A histidine stood at one end of the site, offering a ring that can both pack and hydrogen-bond. From it a helical face ran past small residues and methionines to a pair of arginines. The target was a histidine kinase from an unclassified Polaromonas, possibly just one domain, and the binder was a 64-residue helical miniprotein.

Target sequence: MNSETNRMADQDFETRTRFAEAARYALMRRLAPVIRHNMAGSLQPIAMVAGMLERRLQKPDSDPEALLKNARDIVALSKEAAASCVDLMSWFAPKDDPLVAVGTGITQCLAMVATELSFKGFSIENRAEQADGQLPLSALRNAFTAAVLALTDAAAAPRNILVEAEPSGDGLSIRITLKNTLAAASMPAGKPYRKIGWGDVEALAGESARLSHTEDEAVLHFQSAVEAAESSRKDLMTAGQA

Starting binder: MKKMTLEEIIEKMKELLRKGEYEEAKELFEEVYDHLSDDEILEIYRVLKNVTPYSDEILKEIFV

Structure prediction before any mutation:
Amino acid sequence: MNSETNRMADQDFETRTRFAEAARYALMRRLAPVIRHNMAGSLQPIAMVAGMLERRLQKPDSDPEALLKNARDIVALSKEAAASCVDLMSWFAPKDDPLVAVGTGITQCLAMVATELSFKGFSIENRAEQADGQLPLSALRNAFTAAVLALTDAAAAPRNILVEAEPSGDGLSIRITLKNTLAAASMPAGKPYRKIGWGDVEALAGESARLSHTEDEAVLHFQSAVEAAESSRKDLMTAGQA
Amino acid sequence: MKKMTLEEIIEKMKELLRKGEYEEAKELFEEVYDHLSDDEILEIYRVLKNVTPYSDEILKEIFV
Repeated sequence: MNSETNRMADQDFETRTRFAEAARYALMRRLAPVIRHNMAGSLQPIAMVAGMLERRLQKPDSDPEALLKNARDIVALSKEAAASCVDLMSWFAPKDDPLVAVGTGITQCLAMVATELSFKGFSIENRAEQADGQLPLSALRNAFTAAVLALTDAAAAPRNILVEAEPSGDGLSIRITLKNTLAAASMPAGKPYRKIGWGDVEALAGESARLSHTEDEAVLHFQSAVEAAESSRKDLMTAGQA
Repeated sequence: MKKMTLEEIIEKMKELLRKGEYEEAKELFEEVYDHLSDDEILEIYRVLKNVTPYSDEILKEIFV
């Protein structure tokens, strides 16, 4: 391999890497307000219960059982908030990249964007809640969430969003379809850092998925990690039965 | 005068938040606070936290 061929391959890899980093940054900047809101939602109940406890302590004849319940609620809510912070930060800096059931992963991604999309007037119908198959969590989160946003950022009016997942060849296809036009929302929406485009979705899909899309639909085709694991398991089971 | 049910309180506060009448929502919550259980107060927050976009500071002022 000569040095000119190596240099060209290195430049191509570097260019694709930079595009993927930029797309990831745009996605993270888009999710940052949602993450901030979810963190606030985890912390506010703690402050509220602390206020309840404080008010009770200022009154004579406070019920000890109520005080104890307030203290226990603060502990429980604090543990929940800590876990939520770890989960939310995993969108930026994951500690690992576990496999996730596709239905679970899709549901989690939709939850991250549901409130913003609802305020814009979209509705979401998730027909993939029970989808089996397993995918690396980061690949699913990045490509699927970006595809939803690319469709909804480009839409001229809010629509019903249909999400489906099904076996397809040697892997799994996730389909996101914009359906019936809905009434425009009356609530103001925040201004994003920038819109998510199809170039971002392509870069985030990378080697993990193939993207096809129209104005109204995106399809992500993934190689299923569960399919590979099931093959290995089947080989082991066949050997054990002999 | 009349005691509002939890559902009536939630629906009224939703209406006020959607209209941007945040002081009125705060006043209503303060008025009914002492008649609500701890769990009812938490339920009001759980329902209302997603009623308006990007309203974390407003909700913090109402509930704290």

All structures and binding changes here were computational predictions, and none was checked by measurement. At the start, the binder's third helix lay along the site from target Arg56 to His37, flanked by contacts from the second and fourth helices and a loop. Each mutant was built on the best design so far, called the working design. All substitutions were in the binder.

## Mutant 1

Asp38→Asn + Val51→Asn sent computed binding sharply down. Asp38 had formed a salt bridge with target Arg56 and rested against Met52. Neutral Asn38 kept hydrogen bonds to target Arg56 and Asn70 but moved toward Val49 and Asp73 as the pose shifted. Val51 had only grazed the target, so the lost charge seemed the likelier cause.

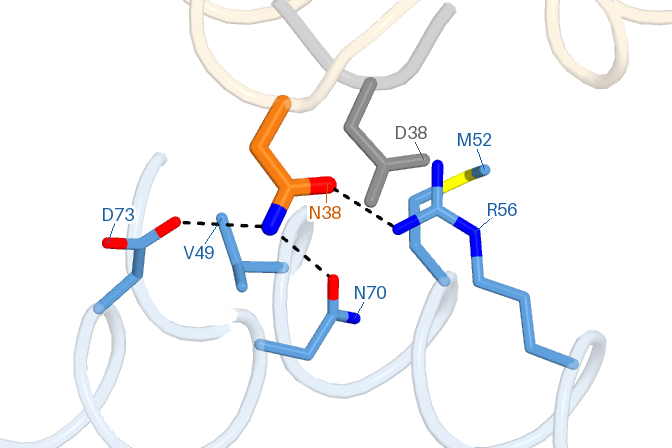
Asp38→Asn near target Met52, Arg56, Asn70 and Asp73, with the old side chain gray, the new one orange and target residues blue. Each close-up shows one of several predicted models, with close polar atoms joined by dashes; a bond that most other predictions lack is treated as absent in the text.

## Mutant 2

Val51→Pro + Phe63→Thr was predicted to weaken binding greatly. Phe63, in the fourth helix, had covered target Met48, whereas the small threonine found no lasting partner. The binder docked differently, with Pro51 against target His37. Either the missing ring or proline's strain on the third helix could have been responsible.

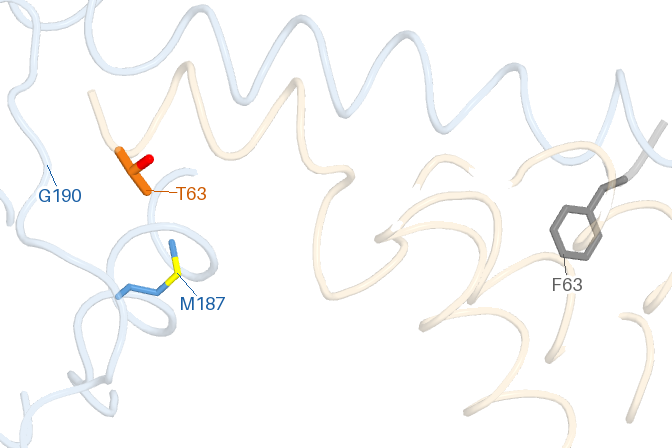
Phe63→Thr near target Met187 and Gly190, with the old binder laid onto the new pose.

## Mutant 3

With Tyr45→Ser + Tyr54→Leu, computed binding fell steeply, and no reliable pose emerged. Tyr45 had spread across target Gly41, Gln44, Pro45 and Met48, a surface serine is too small to cover. The loop also lost Tyr54's ring, which had met target Pro33 and Gly190.

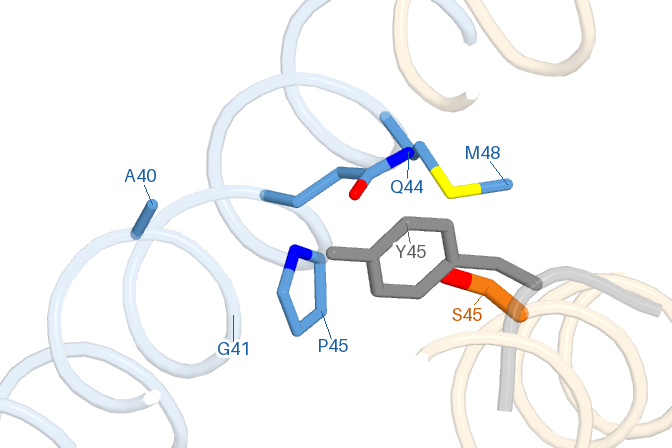
Tyr45→Ser beside target Gly41, Gln44, Pro45 and Met48.

## Mutant 4

Asp38→Pro + Pro53→Arg was predicted to weaken binding. In an altered pose, Pro38 touched target Ala76, and the salt bridge to Arg56 was gone. In the loop, Pro53 had nestled against target Phe119 and Met187, while arginine merely brushed Met187.

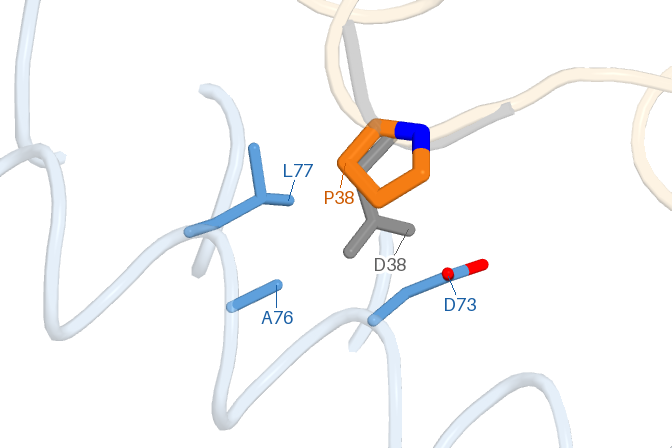
Asp38→Pro near target Asp73, Ala76 and Leu77, with the old binder laid onto the new pose.

## Mutant 5

Leu42→Gln + Leu59→Ser left computed binding about level. Leu42 had sat among target Pro45, Met48, Val49 and Met52, but polar Gln42 held no steady contact. Ser59 met target Phe119, where leucine had skimmed Gln44. Because the binder had repositioned, this said little about glutamine's fit on the original nonpolar patch. The working design was kept.

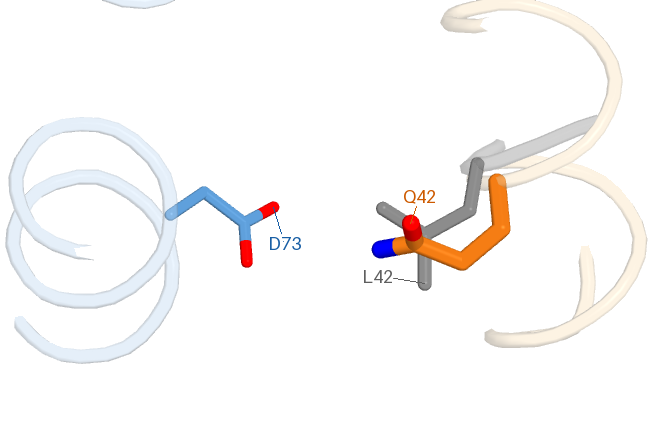
Leu42→Gln near target Asp73, with the old binder laid onto the new pose.

## Mutant 6

Computed binding went down with Asp39→Asn + Leu42→Lys. Of leucine's nonpolar partners, Lys42 kept only target Met48. It gained a salt bridge to target Asp73 but approached the like charge of Lys69, which Asn39 no longer touched. The new ion pair apparently did not repay the lost packing and possible repulsion.

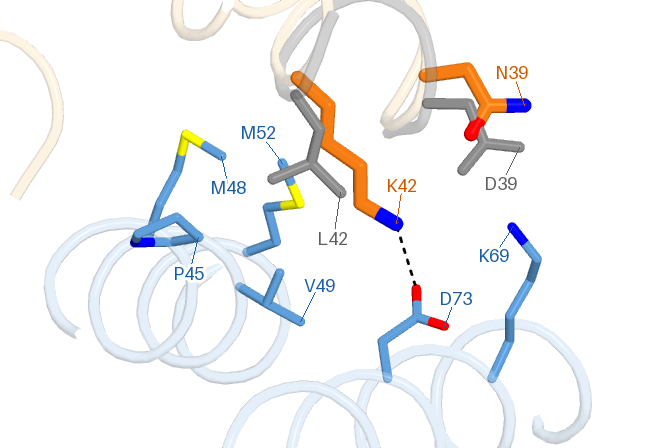
Leu42→Lys and Asp39→Asn near target Met48, Met52, Lys69 and Asp73.

## Mutant 7

Asp56→Gln + Phe63→Ser was predicted to weaken binding severely, and the complex could not be modelled with confidence. Asp56 had hydrogen-bonded to target His37 and leaned on Ala40, while Phe63 had covered Met48. Both fourth-helix contacts were changed at once, so neither could be singled out.

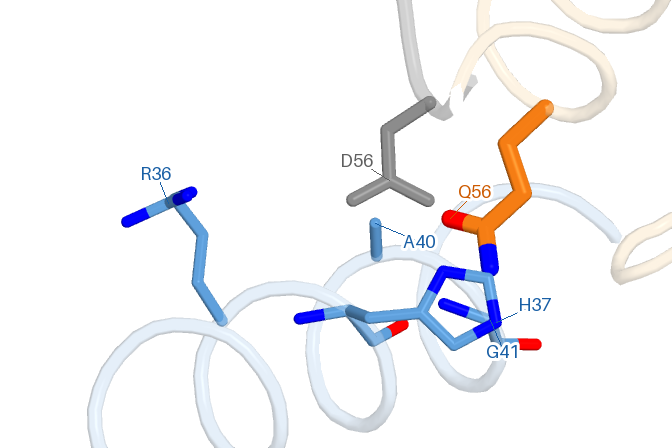
Asp56→Gln near target Arg36, His37 and Ala40, with the mutant laid onto the earlier pose.

## Mutant 8

For Asp39→Gly + Tyr45→Lys, computed binding dropped a long way, with no trustworthy placement of the binder. A flexible, charged lysine was probably a poor substitute for a flat ring over target Gly41 and Pro45. Asp39 had scarcely reached target Lys69, though glycine might have loosened the helix.

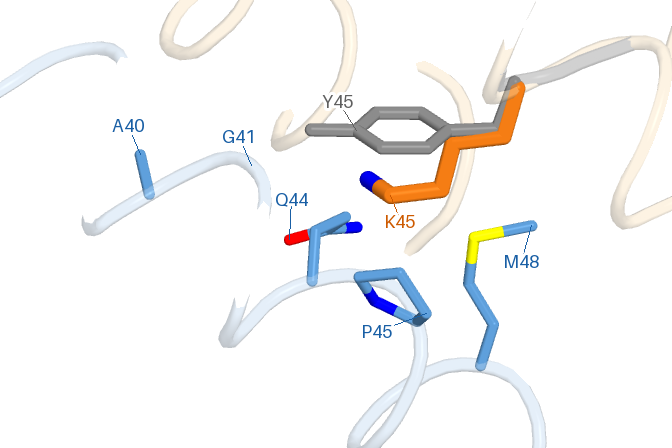
Tyr45→Lys near target Gly41, Gln44, Pro45 and Met48, with the mutant laid onto the earlier pose.

## Mutant 9

A large fall in computed binding followed Tyr45→Val + Pro53→Tyr, and the pose was again uncertain. Valine is nonpolar but short, which suggested that position 45 needed breadth as well as hydrophobicity. A bulky Tyr53 might also have disturbed the loop beside target Phe119.

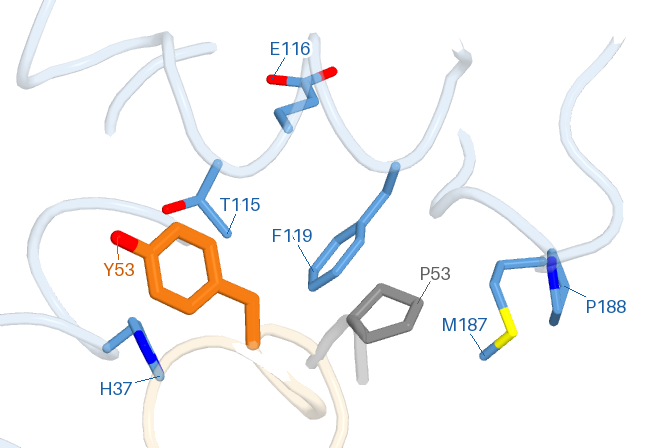
Pro53→Tyr near target Thr115, Phe119 and Met187, with the mutant laid onto the earlier pose.

## Mutant 10

Lys19→Glu + Arg46→Tyr was predicted to strengthen binding. Position 19, in the first helix, had no steady target contact before or after. Arg46 had none either, but Tyr46 settled against target Pro45, and aromatic rings pack well on proline. Binder Tyr45 gained a hydrogen bond to target Gln44, and Lys49 bonded to His37's side chain and backbone as Asn50 let go. Tyr46 was the likelier contributor, though it was not tested alone. Both substitutions entered the working design.

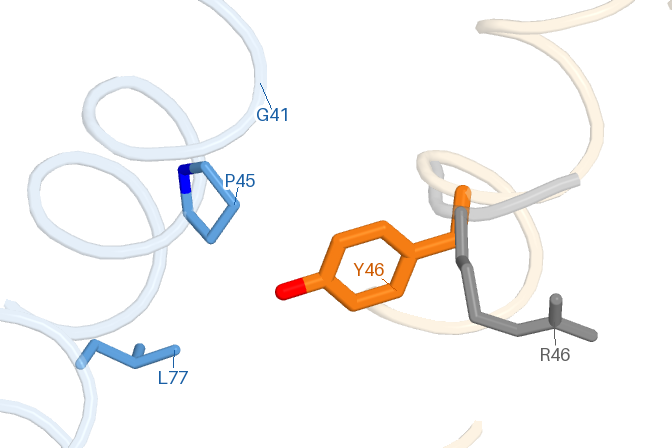
Arg46→Tyr beside target Gly41, Pro45 and Leu77.

## Mutant 11

Tyr33→His + Asp39→Ala brought computed binding far down. Tyr33, in the second helix, had lain against target Arg55, and the smaller histidine lost that contact. Asp39 formed a salt bridge with target Lys69 in the working design, which alanine could not do. Binder Leu42 also slipped off target Met52, suggesting that this whole end had loosened.

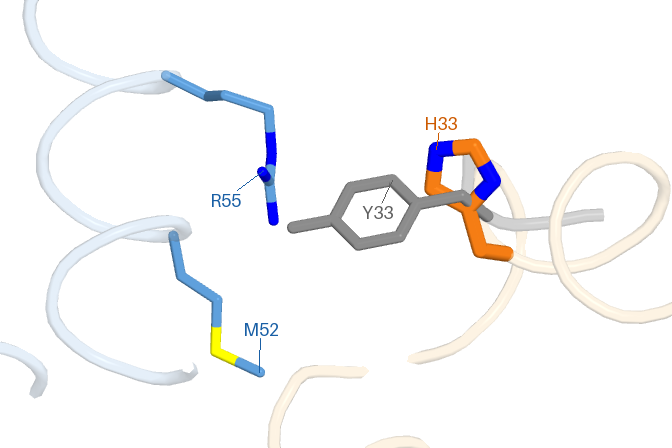
Tyr33→His near target Met52 and Arg55.

## Mutant 12

Pro53→Gln + Lys60→Gln made little difference to computed binding. Gln53 kept proline's contacts with target Thr115 and Phe119. Gln60 hydrogen-bonded to target Gln44, which lysine had only skirted, and binder Asp56 paired with target Arg36. The added polar contacts brought no evident gain, perhaps because water competes for such groups. Neither substitution was retained.

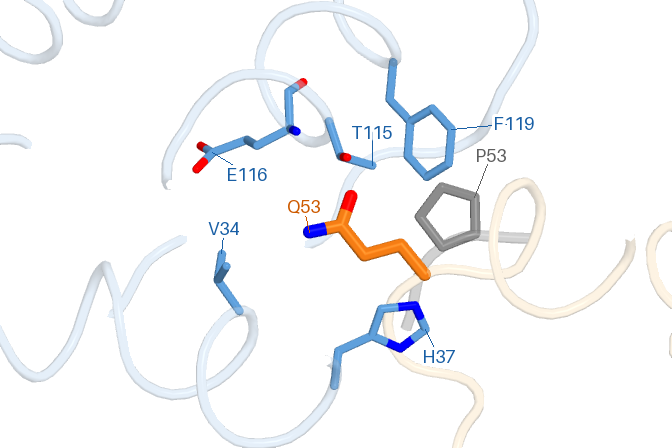
Pro53→Gln near target Thr115, Glu116 and Phe119.

## Mutant 13

Asp38→Asn + Val64→Lys was predicted to weaken binding substantially. Asn38 again turned toward target Val49 and Asp73, this time leaving Arg56 altogether. The terminal Val64 had tucked against target Gln44 and Ala47, whereas lysine only grazed Arg55. Binder Leu42 lost target Met48 and Met52, and a new salt bridge from binder Asp34 to target Lys59 did not compensate.

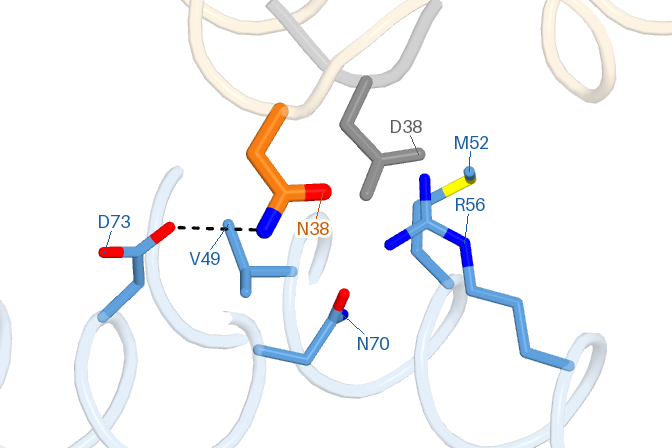
Asp38→Asn near target Val49, Arg56, Asn70 and Asp73.

## Mutant 14

Computed binding went down heavily with Asp38→Asn + Phe63→Ile, and no dependable pose was found. The substitutions removed the charge facing target Arg56 and the ring over Met48. Since Asn38 had already accompanied large losses, isoleucine's own effect remained unclear.

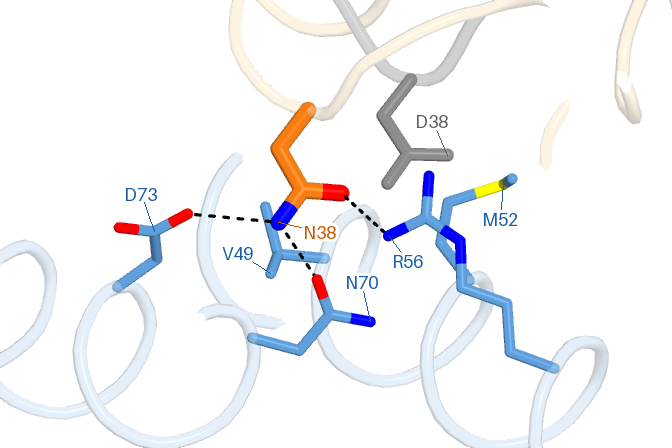
Asp38→Asn near target Met52, Arg56 and Asn70.

## Mutant 15

With Lys49→His + Glu57→Asp, computed binding went up. His49, in the third helix, kept lysine's packing against target His37 and Gly41 and its hydrogen bonds to His37, while adding a bond to the Gly41 backbone. A compact, rigid ring plausibly suited the space that glycine leaves open. Binder Tyr45 gained a bond to the backbone of target Ala40, although Leu42 lost Met52. Position 57 had no steady contact in either form, making His49 the likelier cause. Both substitutions were kept.

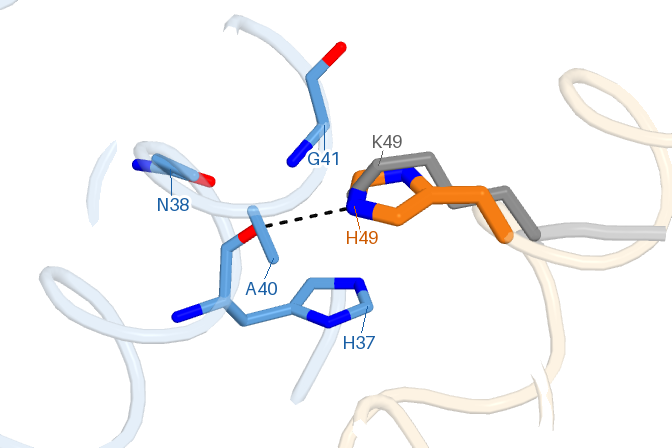
Lys49→His beside target His37, Asn38, Ala40 and Gly41.

## The final design

The best design carried Lys19→Glu + Arg46→Tyr + Lys49→His + Glu57→Asp. Its interface was modelled with confidence, and it was predicted to bind far more strongly than the starting binder.

Final binder: MKKMTLEEIIEKMKELLREGEYEEAKELFEEVYDHLSDDEILEIYYVLHNVTPYSDDILKEIFV

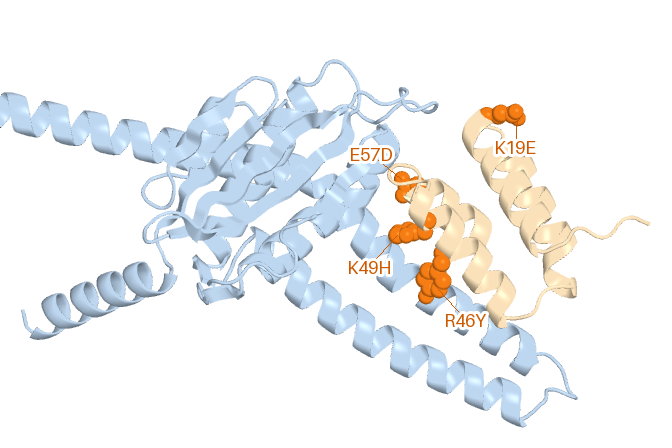
The final complex, with the target pale blue, the binder pale orange and side chains that differ from the start as orange spheres.

## What the target wanted

Because substitutions came in pairs, each positional preference was an inference. At the centre, the predictions favored rings: binder Tyr45 across target Gln44, Pro45 and Met48, Tyr46 on Pro45, and Phe63 on Met48. Leu42 suited the neighbouring nonpolar patch, and Val64 the edge by target Ala47.

At the histidine end, they favored a compact hydrogen-bonding ring at binder position 49, with Asp56 also engaging target His37. At the basic end, they favored binder Asp38 and Asp39 opposite target Arg56 and Lys69, and Tyr33 against Arg55. Loop position 53 appeared to accept either proline or glutamine.

The changes to avoid were neutralizing Asp38 and replacing Tyr45 or Phe63 with a non-aromatic side chain, since every such mutant lowered computed binding. Lysine at binder position 42 or 64 was also disfavored, and extra polar contacts did not reliably make up for lost packing.